Side-chain changes in a nanobody against Phytophthora regulator of microtubule dynamics protein 1

The target was regulator of microtubule dynamics protein 1 from Phytophthora, possibly a single domain of it.

Target sequence: MVSAEALQVDELNNDITFDRRELLNKLKEMHAAHPEDIGVIWRLTRACYDVSNLKATSDNEKKNLIYDAHDIIKKALDLTQDNAEVHNW

Starting nanobody, numbered sequentially along the chain: QVQLQESGGGLVQAGGSLRLSCAASGSISSFDAMGWYRQAPGKEREFVAGILFQGFPDYADSVKGRFTISRDNAKNTVYLQMNSLKPEDTAVYYCAVGTFRQFLFMRRPGAKVAYWGQGTQVTVSS

Co-folded model of the target and the binder:
């Protein structure tokens, strides 16, 4: 569903000079617009982990990002198990 | 290429315990998760447990509370501690490695993974 946006996000992700926080913010906006899109969800989870690992990220923000990532993953696992229209693409 | 080496299988009486290990070698940096599947004679391969490299274990309902998956990131090794074993747990257990996306679909029949191990036999006698 988000093929063109997925390609753009993947290009930004592969660009090591692009700000990881800006990438996270972009994926949060995509997730708000497409809350059940699995392609957005796993990329958002990756972005949370990436920001959590930055040296500038405080211990408190790291903990919050990890909690957010785990909450998102739990919801995604429910979707992939319970929703017949969500397929292993 | 990634190679997966399983160990720790064997014969055990019901109620007993085993610990499986799977060491990954090769180009592991492109992947995000490792896990275990099992296949009993005459049945389809089914998900047992998986874990993201950064943490977050998940389990099939049939093993929850009895099995524990853990990972040693420094060794690229995943472990499956299997307690309170039942004859129904008898199967060939396969190690798997995959991406974040594959991790999210691991509970589904016909799940795709990037690489499979050769399998290790676990036999639980009554």
């Amino acid at each position: 569903m988000v093929s063109a946006e997925a390609l753009q996000v993947d290009e930004l992700n592969n660009d090591i000079t692009f700000d990881r926080r800006e990438l996270l913010n972009k994926l949060k906006e995509m997730h708000a617009a497409h809350p059940e899109d699995i392609g957005v969800i796993w990329r958002l989870t990756r972005a949370c982990y990436d920001v959590s690992n930055l040296k500038a990220t405080s211990d408190n923000e790291k903990k919050n990002l990890i909690y957010d990532a785990h909450d998102i993953i739990k919801k995604a696992l429910d979707l992939t198990q319970d929703n017949a229209e969500v397929h292993n693409w | 290429q990634v190679q997966l080496q399983e160990s720790g299988g064997g014969l055990v009486q019901a109620g007993g315990s085993l610990r499986l290990s799977c060491a990954a070698s090769g180009s592991i940096s492109s992947f995000d998760a490792m896990g275990w599947y099992r296949q009993a004679p005459g049945k389809e391969r089914e998900f047992v447990a998986g874990i993201l490299f950064q943490g977050f274990p998940d389990y099939a309902d049939s093993v929850k509370g009895r099995f524990t998956i853990s990972r040693d990131n420094a060794k690229n090794t995943v472990y499956l501690q299997m307690n309170s074993l039942k004859p129904e747990d008898t199967a060939v257990y396969y190690c798997a490695v995959g991406t974040f996306r594959q991790f999210l679909f691991m509970r589904r029949p016909g799940a795709k993974v990037a690489y499979w191990g050769q399998g290790t036999q676990v036999t639980v006698s009554s």

All structures and binding outcomes here were computed predictions, with no experimental measurement behind them.

The first step, F105T, was predicted to impair binding. In the binder's CDR3 loop, F105 had rested against target residues I38, T80, V86, H87 and N88. With threonine there, the nanobody could not be placed reliably, perhaps because a small, polar side chain covered too little of that patch. The starting sequence remained the working design.

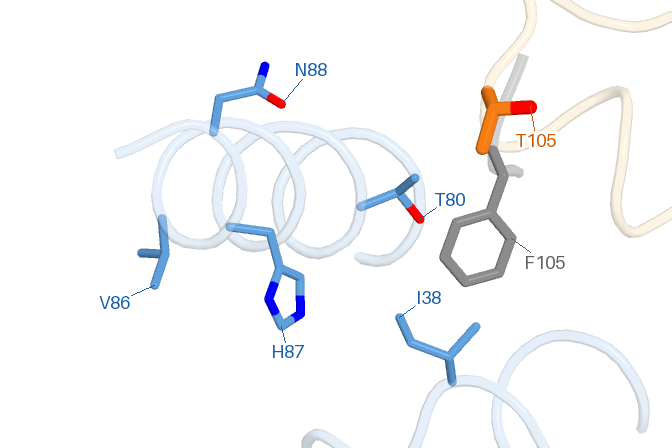
F105T near target I38, T80, V86, H87 and N88, with the old side chain gray, the new one orange and the target's residues blue. Here and below, any dashes link polar atoms that lie close in one sampled model; a bond that most other predictions lack is treated as absent in the text.

R107P, also in CDR3, had a strongly negative predicted effect and was discarded. The arginine had lain against Q81, in a target loop, and formed a hydrogen bond with it. The variant had no dependable pose. Proline cannot donate that bond and also restricts the backbone, so either property could have been responsible.

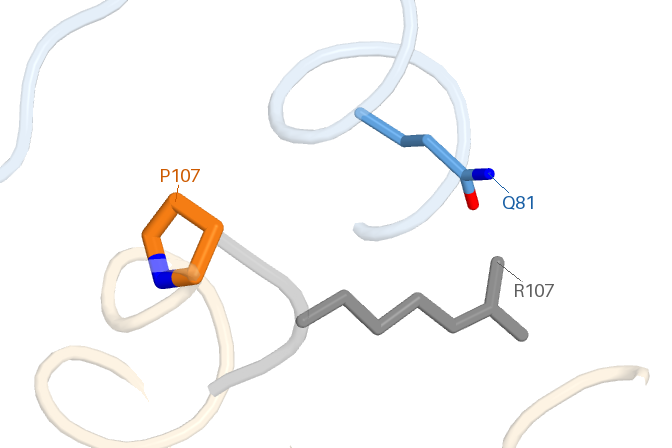
R107P beside target Q81, with the variant superimposed on the earlier design's pose.

F105K was predicted to weaken binding severely and was dropped. No trustworthy pose emerged. Lysine is long, but its flexible chain and charged tip were probably a poor substitute for a flat ring against target I38 and V86.

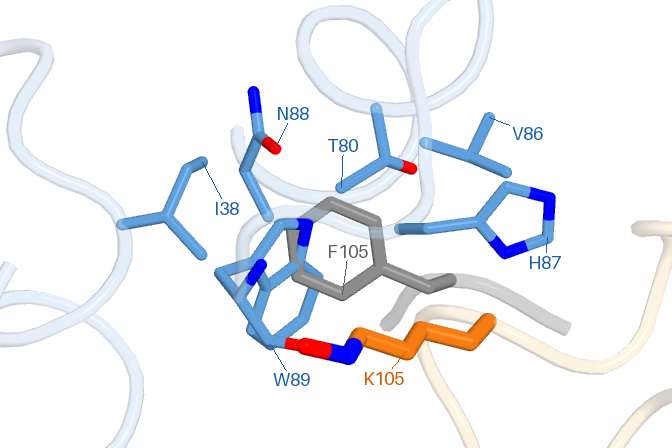
F105K among target I38, T80, V86, H87, N88 and W89.

G55L, in CDR2, left predicted binding about the same. The glycine had only grazed target Y49 and H70, whereas leucine pressed against Y49 and I66. Binder F53 also gained target Y49 and binder F56 gained A69, but binder Q54 lost Y49 and F56 lost K74 and L77. The gains and losses apparently cancelled, and glycine stayed.

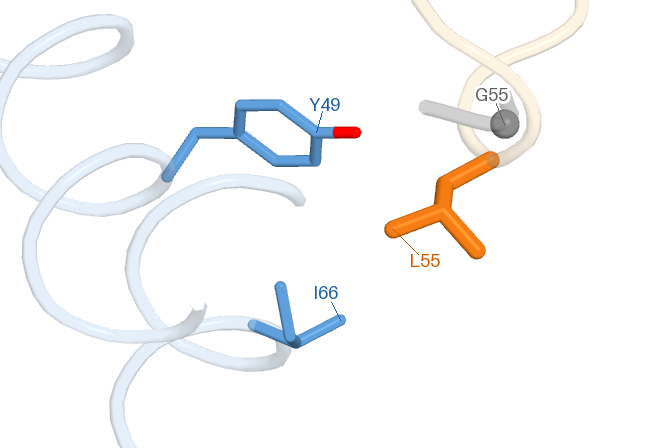
G55L next to target Y49 and I66.

The neighboring change Q54D was predicted to improve binding. Glutamine had simply leaned on target Y49, while aspartate kept that contact and formed hydrogen bonds to both Y49 and H70. Its shorter side chain seemed to position a carboxylate well for these two helical residues. Binder F53 also reached Y49, although binder F56 lost target L77 and binder R108 lost a hydrogen bond to the backbone of target N83. This variant became the working design.

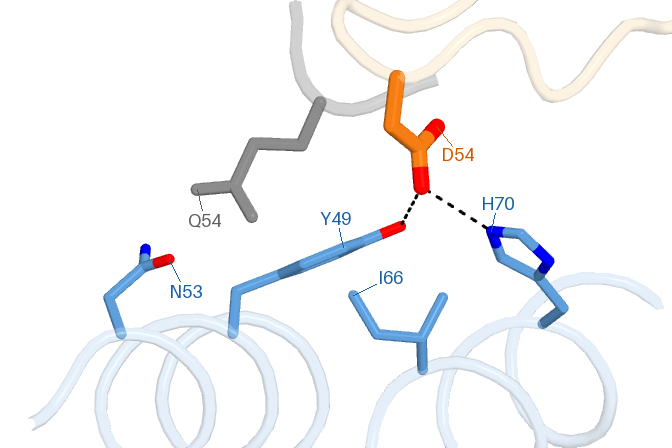
Q54D with target Y49, N53, I66 and H70.

For L52E+F56Y+R107T, the predicted effect was strongly negative, and none of the three was kept. Binder L52 had lightly brushed target Y49 and I73, F56 had lain along H70, I73 and K74, and R107 had bonded to Q81. The variant put a charge near hydrophobic surface, added a hydroxyl to the ring and shortened a hydrogen-bonding side chain. Its placement was uncertain, and no single change could be blamed.

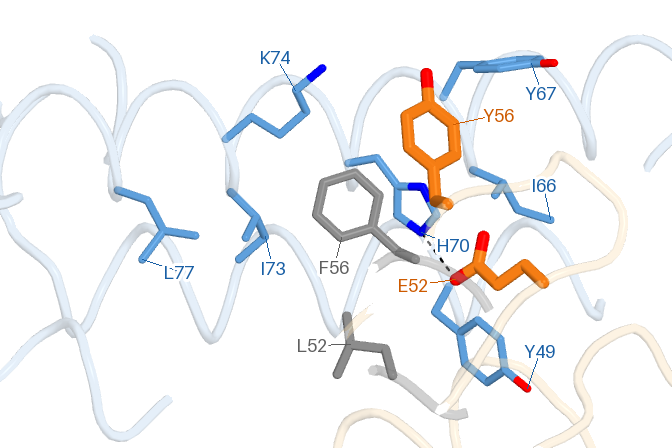
L52E and F56Y near target Y49, H70, I73, K74 and L77.

L52A alone was predicted to impair binding greatly, so leucine was retained. Its faint contacts with target Y49 and I73 hardly explained why the variant had no reliable pose. One possibility was that leucine supported the surrounding binder loops, a role that alanine was too small to fill.

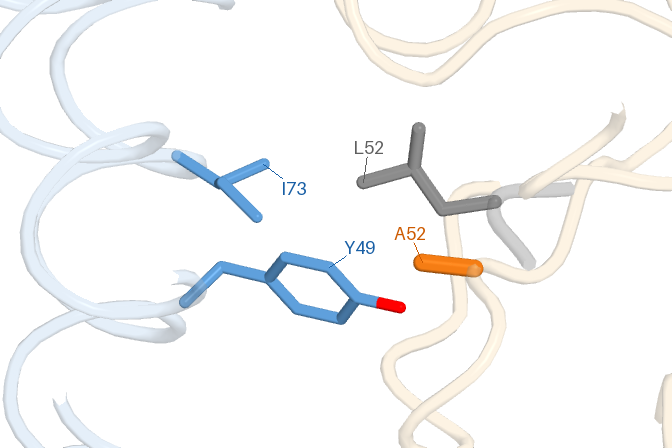
L52A beside target Y49 and I73.

The CDR3 combination L104M+F105Y+R107K was predicted to weaken binding sharply and was set aside. Binder L104 had nestled against target W42, A76 and L77, with its backbone hydrogen-bonded to T80. F105 had covered the patch around target I38, and R107 had held Q81. Each replacement resembled the original chemically, yet together they left the pose unresolved, and their separate effects were unknown.

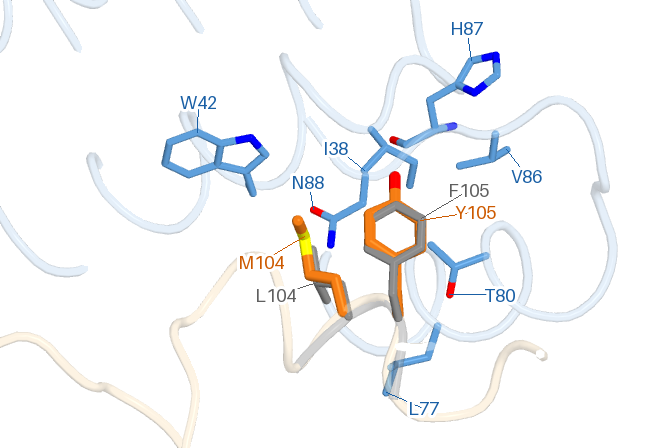
L104M and F105Y near target I38, W42, L77 and T80, with the variant overlaid on the earlier design's pose.

D54V had a large negative predicted effect, and aspartate stayed. Valine's side chain cannot form the hydrogen bonds that D54 had made to target Y49 and H70, and the complex could not be modelled with confidence. The site appeared to need a polar partner despite its aromatic surroundings.

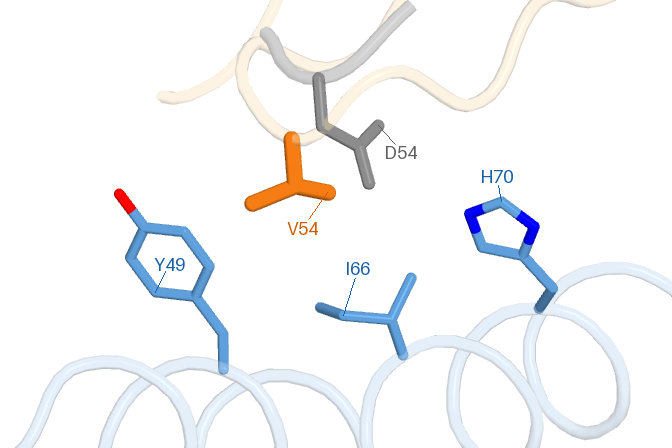
D54V near target Y49, I66 and H70.

R101P+Q102E+R108K, all in CDR3, was predicted to impair binding substantially and was not adopted. Binder R101 had contacted target W42 and W89 and bonded to the W89 backbone, while proline kept only W42. Binder Q102 had skimmed target N88, and glutamate found no steady partner. Binder R108 had contacted target T80 and bonded to the V86 backbone, but lysine merely brushed V86 and W89. A looser hold on the end of the target chain was a plausible cause, though the three changes were not separated.

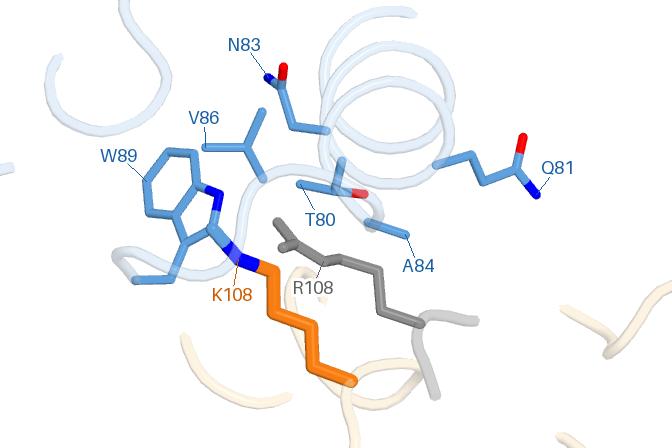
R108K among target T80, Q81, N83, V86 and W89.

D54Y was predicted to weaken binding greatly, leaving the working design unchanged. No credible pose was found. Tyrosine can form hydrogen bonds, but its hydroxyl sits at the far end of a bulky ring and probably could not reproduce aspartate's short links to target Y49 and H70.

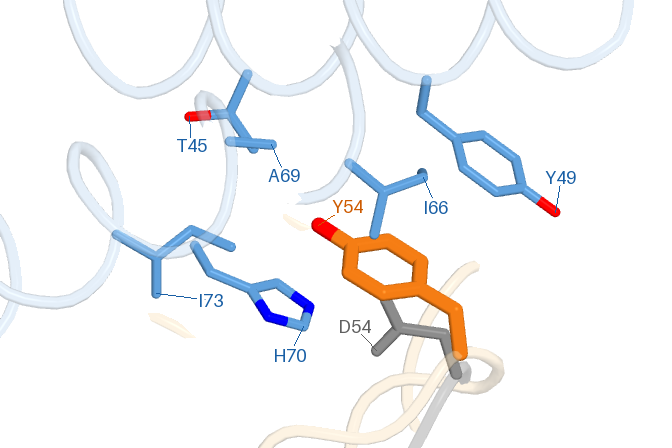
D54Y with target T45, Y49, I66, H70 and I73.

The predicted effect of F105H was negative, and it was passed over. Histidine kept target T80 but lost I38, V86, H87 and N88, and binder L104 slipped away from target L77. A ring alone was apparently insufficient, with the smaller, more polar imidazole covering this patch less well.

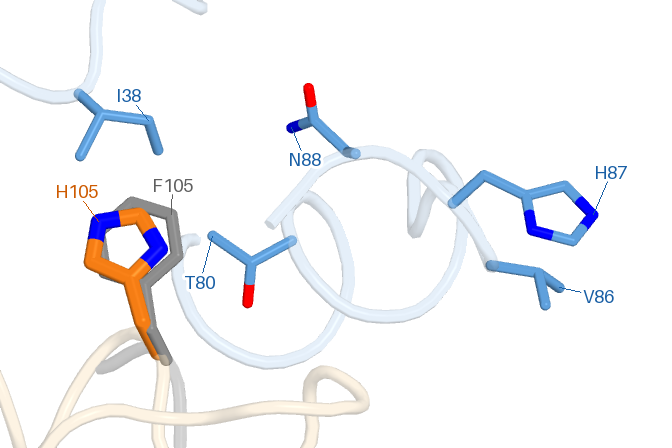
F105H near target I38, T80, V86, H87 and N88.

F100W, in CDR3, was predicted to impair binding and was not kept. In the working design, phenylalanine had met target W42, T45 and I73. Tryptophan retained W42 and T45 but exchanged I73 for Y49. The larger ring may have fitted less comfortably between these helical residues.

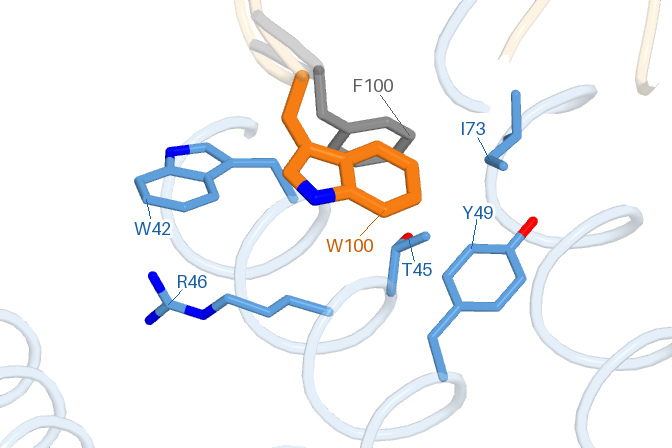
F100W among target W42, T45, R46, Y49 and I73.

D58N+F100L+F105Y was predicted to strengthen binding, and all three changes entered the working design. In CDR2, N58 touched target L77 as aspartate had, now without a charge beside that hydrophobic residue. Binder L100 contacted target T45 and R46, where phenylalanine had met W42, T45 and I73. Binder Y105 kept target I38 and T80 but gave up V86, H87 and N88, while binder L104 shifted from L77 to I73. This step could not assign the gain to one change, but it showed that Y105, also present in an earlier unfavorable combination, could be accommodated.

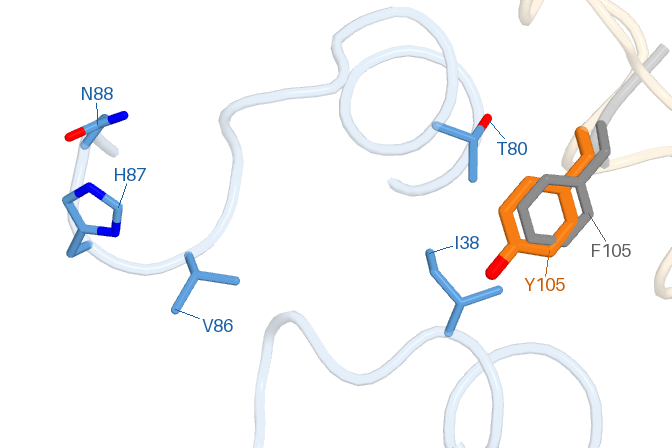
F105Y beside target I38, T80, V86, H87 and N88.

F56I was predicted to weaken binding, so phenylalanine remained. Isoleucine preserved contact with target H70 and I73 but lost K74. Binder D54 settled against target H70, and binder F103 and L104 reached L77, though L104 lost I73. These additions evidently did not compensate, suggesting that a broad ring suited this helix face better than a branched chain.

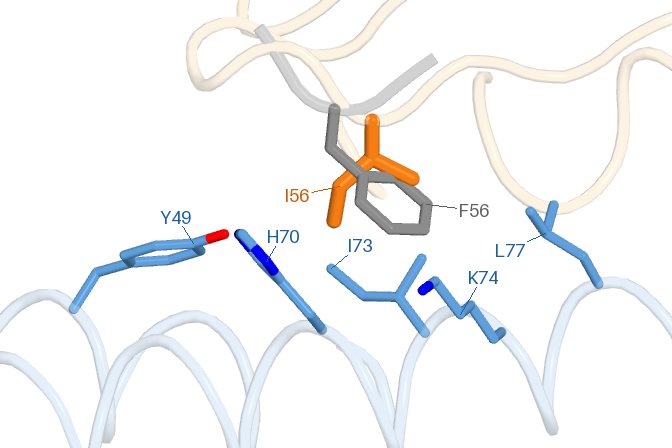
F56I along target H70, I73, K74 and L77, with Y49 also shown.

L52V+D54S+L104K had a strongly negative predicted effect and was discarded. It shortened binder L52, removed the carboxylate that bonded to target Y49 and H70, and put a charge where binder L104 had met W42, I73 and A76. Any of these could have contributed, and there was no dependable pose to help distinguish them.

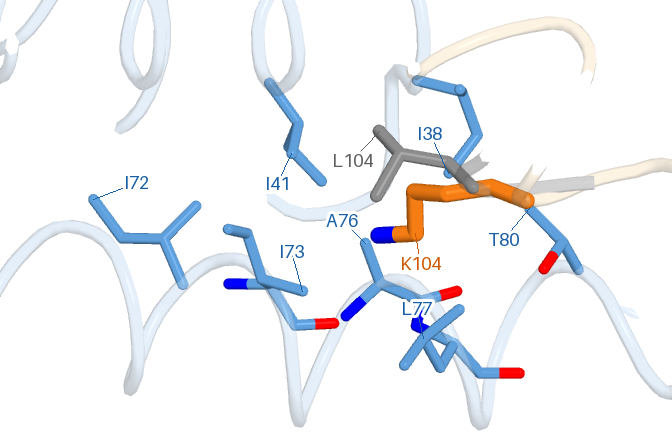
L104K near target I38, I41, I73, A76, L77 and T80, with the variant superimposed on the earlier design's pose.

G98A, near the base of CDR3, was predicted to improve binding and was carried forward. Neither glycine nor alanine made steady contact with the target, so contacts did not explain the gain. Alanine allows fewer backbone conformations and may have steadied the loop.

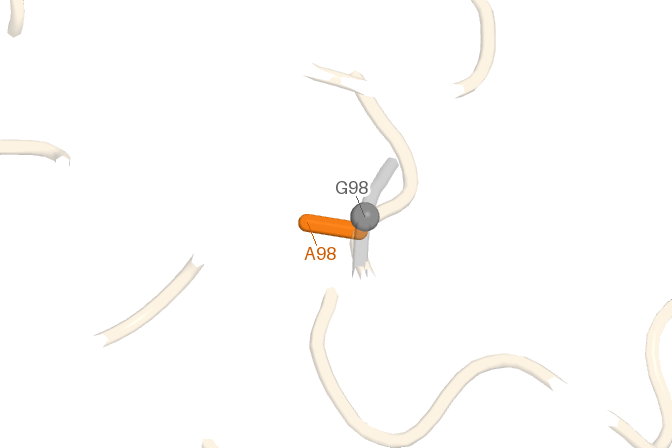
G98A, with no target residue close enough to be drawn.

The reversal L100F was predicted to impair binding severely, and leucine was kept. In the working design, L100 had contacted target W42, T45 and R46. Phenylalanine retained T45 and R46 but traded W42 for I73, while binder L104 lost I73. The ring may have crowded L104 out of that spot. This single change showed that leucine was favored over phenylalanine, at least with N58, A98 and Y105 present.

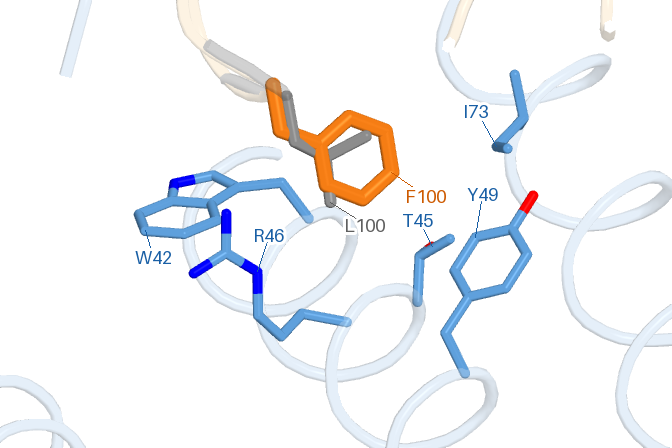
L100F among target W42, T45, R46, Y49 and I73.

The best design overall carried Q54D+D58N+G98A+F100L+F105Y. It had a confidently modelled interface and was predicted to bind far better than the starting nanobody.

Final sequence: QVQLQESGGGLVQAGGSLRLSCAASGSISSFDAMGWYRQAPGKEREFVAGILFDGFPNYADSVKGRFTISRDNAKNTVYLQMNSLKPEDTAVYYCAVATLRQFLYMRRPGAKVAYWGQGTQVTVSS

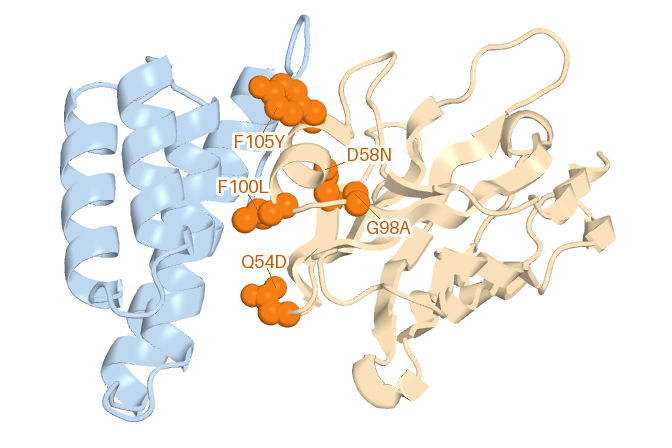
The whole final complex, with the target pale blue, the binder pale orange and the side chains that differ from the start as orange spheres.

The predictions favored a largely hydrophobic fit against the target's helices, with a few well-placed hydrogen bonds. In binder CDR2, they favored aspartate at 54 to bond with target Y49 and H70, and phenylalanine at 56 along H70, I73 and K74. Binder F53 added contact with target Y49, and N58 with L77, although N58 was never tested alone.

In binder CDR3, the preferred arrangement had leucine at 100 against target W42, T45 and R46, and phenylalanine or tyrosine at 105 over I38 and T80. Binder R107 bonded to target Q81. Binder L104 sat against target W42, I73 and A76 with a backbone bond to T80, while binder R101 and R108 touched W42 and T80, respectively. Those three were only changed in combinations, so their individual requirements remained uncertain. Leucine at binder position 52 and alanine at 98 were also favored, despite little or no target contact.

The predictions argued against valine or tyrosine at binder position 54, isoleucine at 56, large rings at 100, small polar or charged side chains at 105, proline at 107 and trimming L52 to alanine.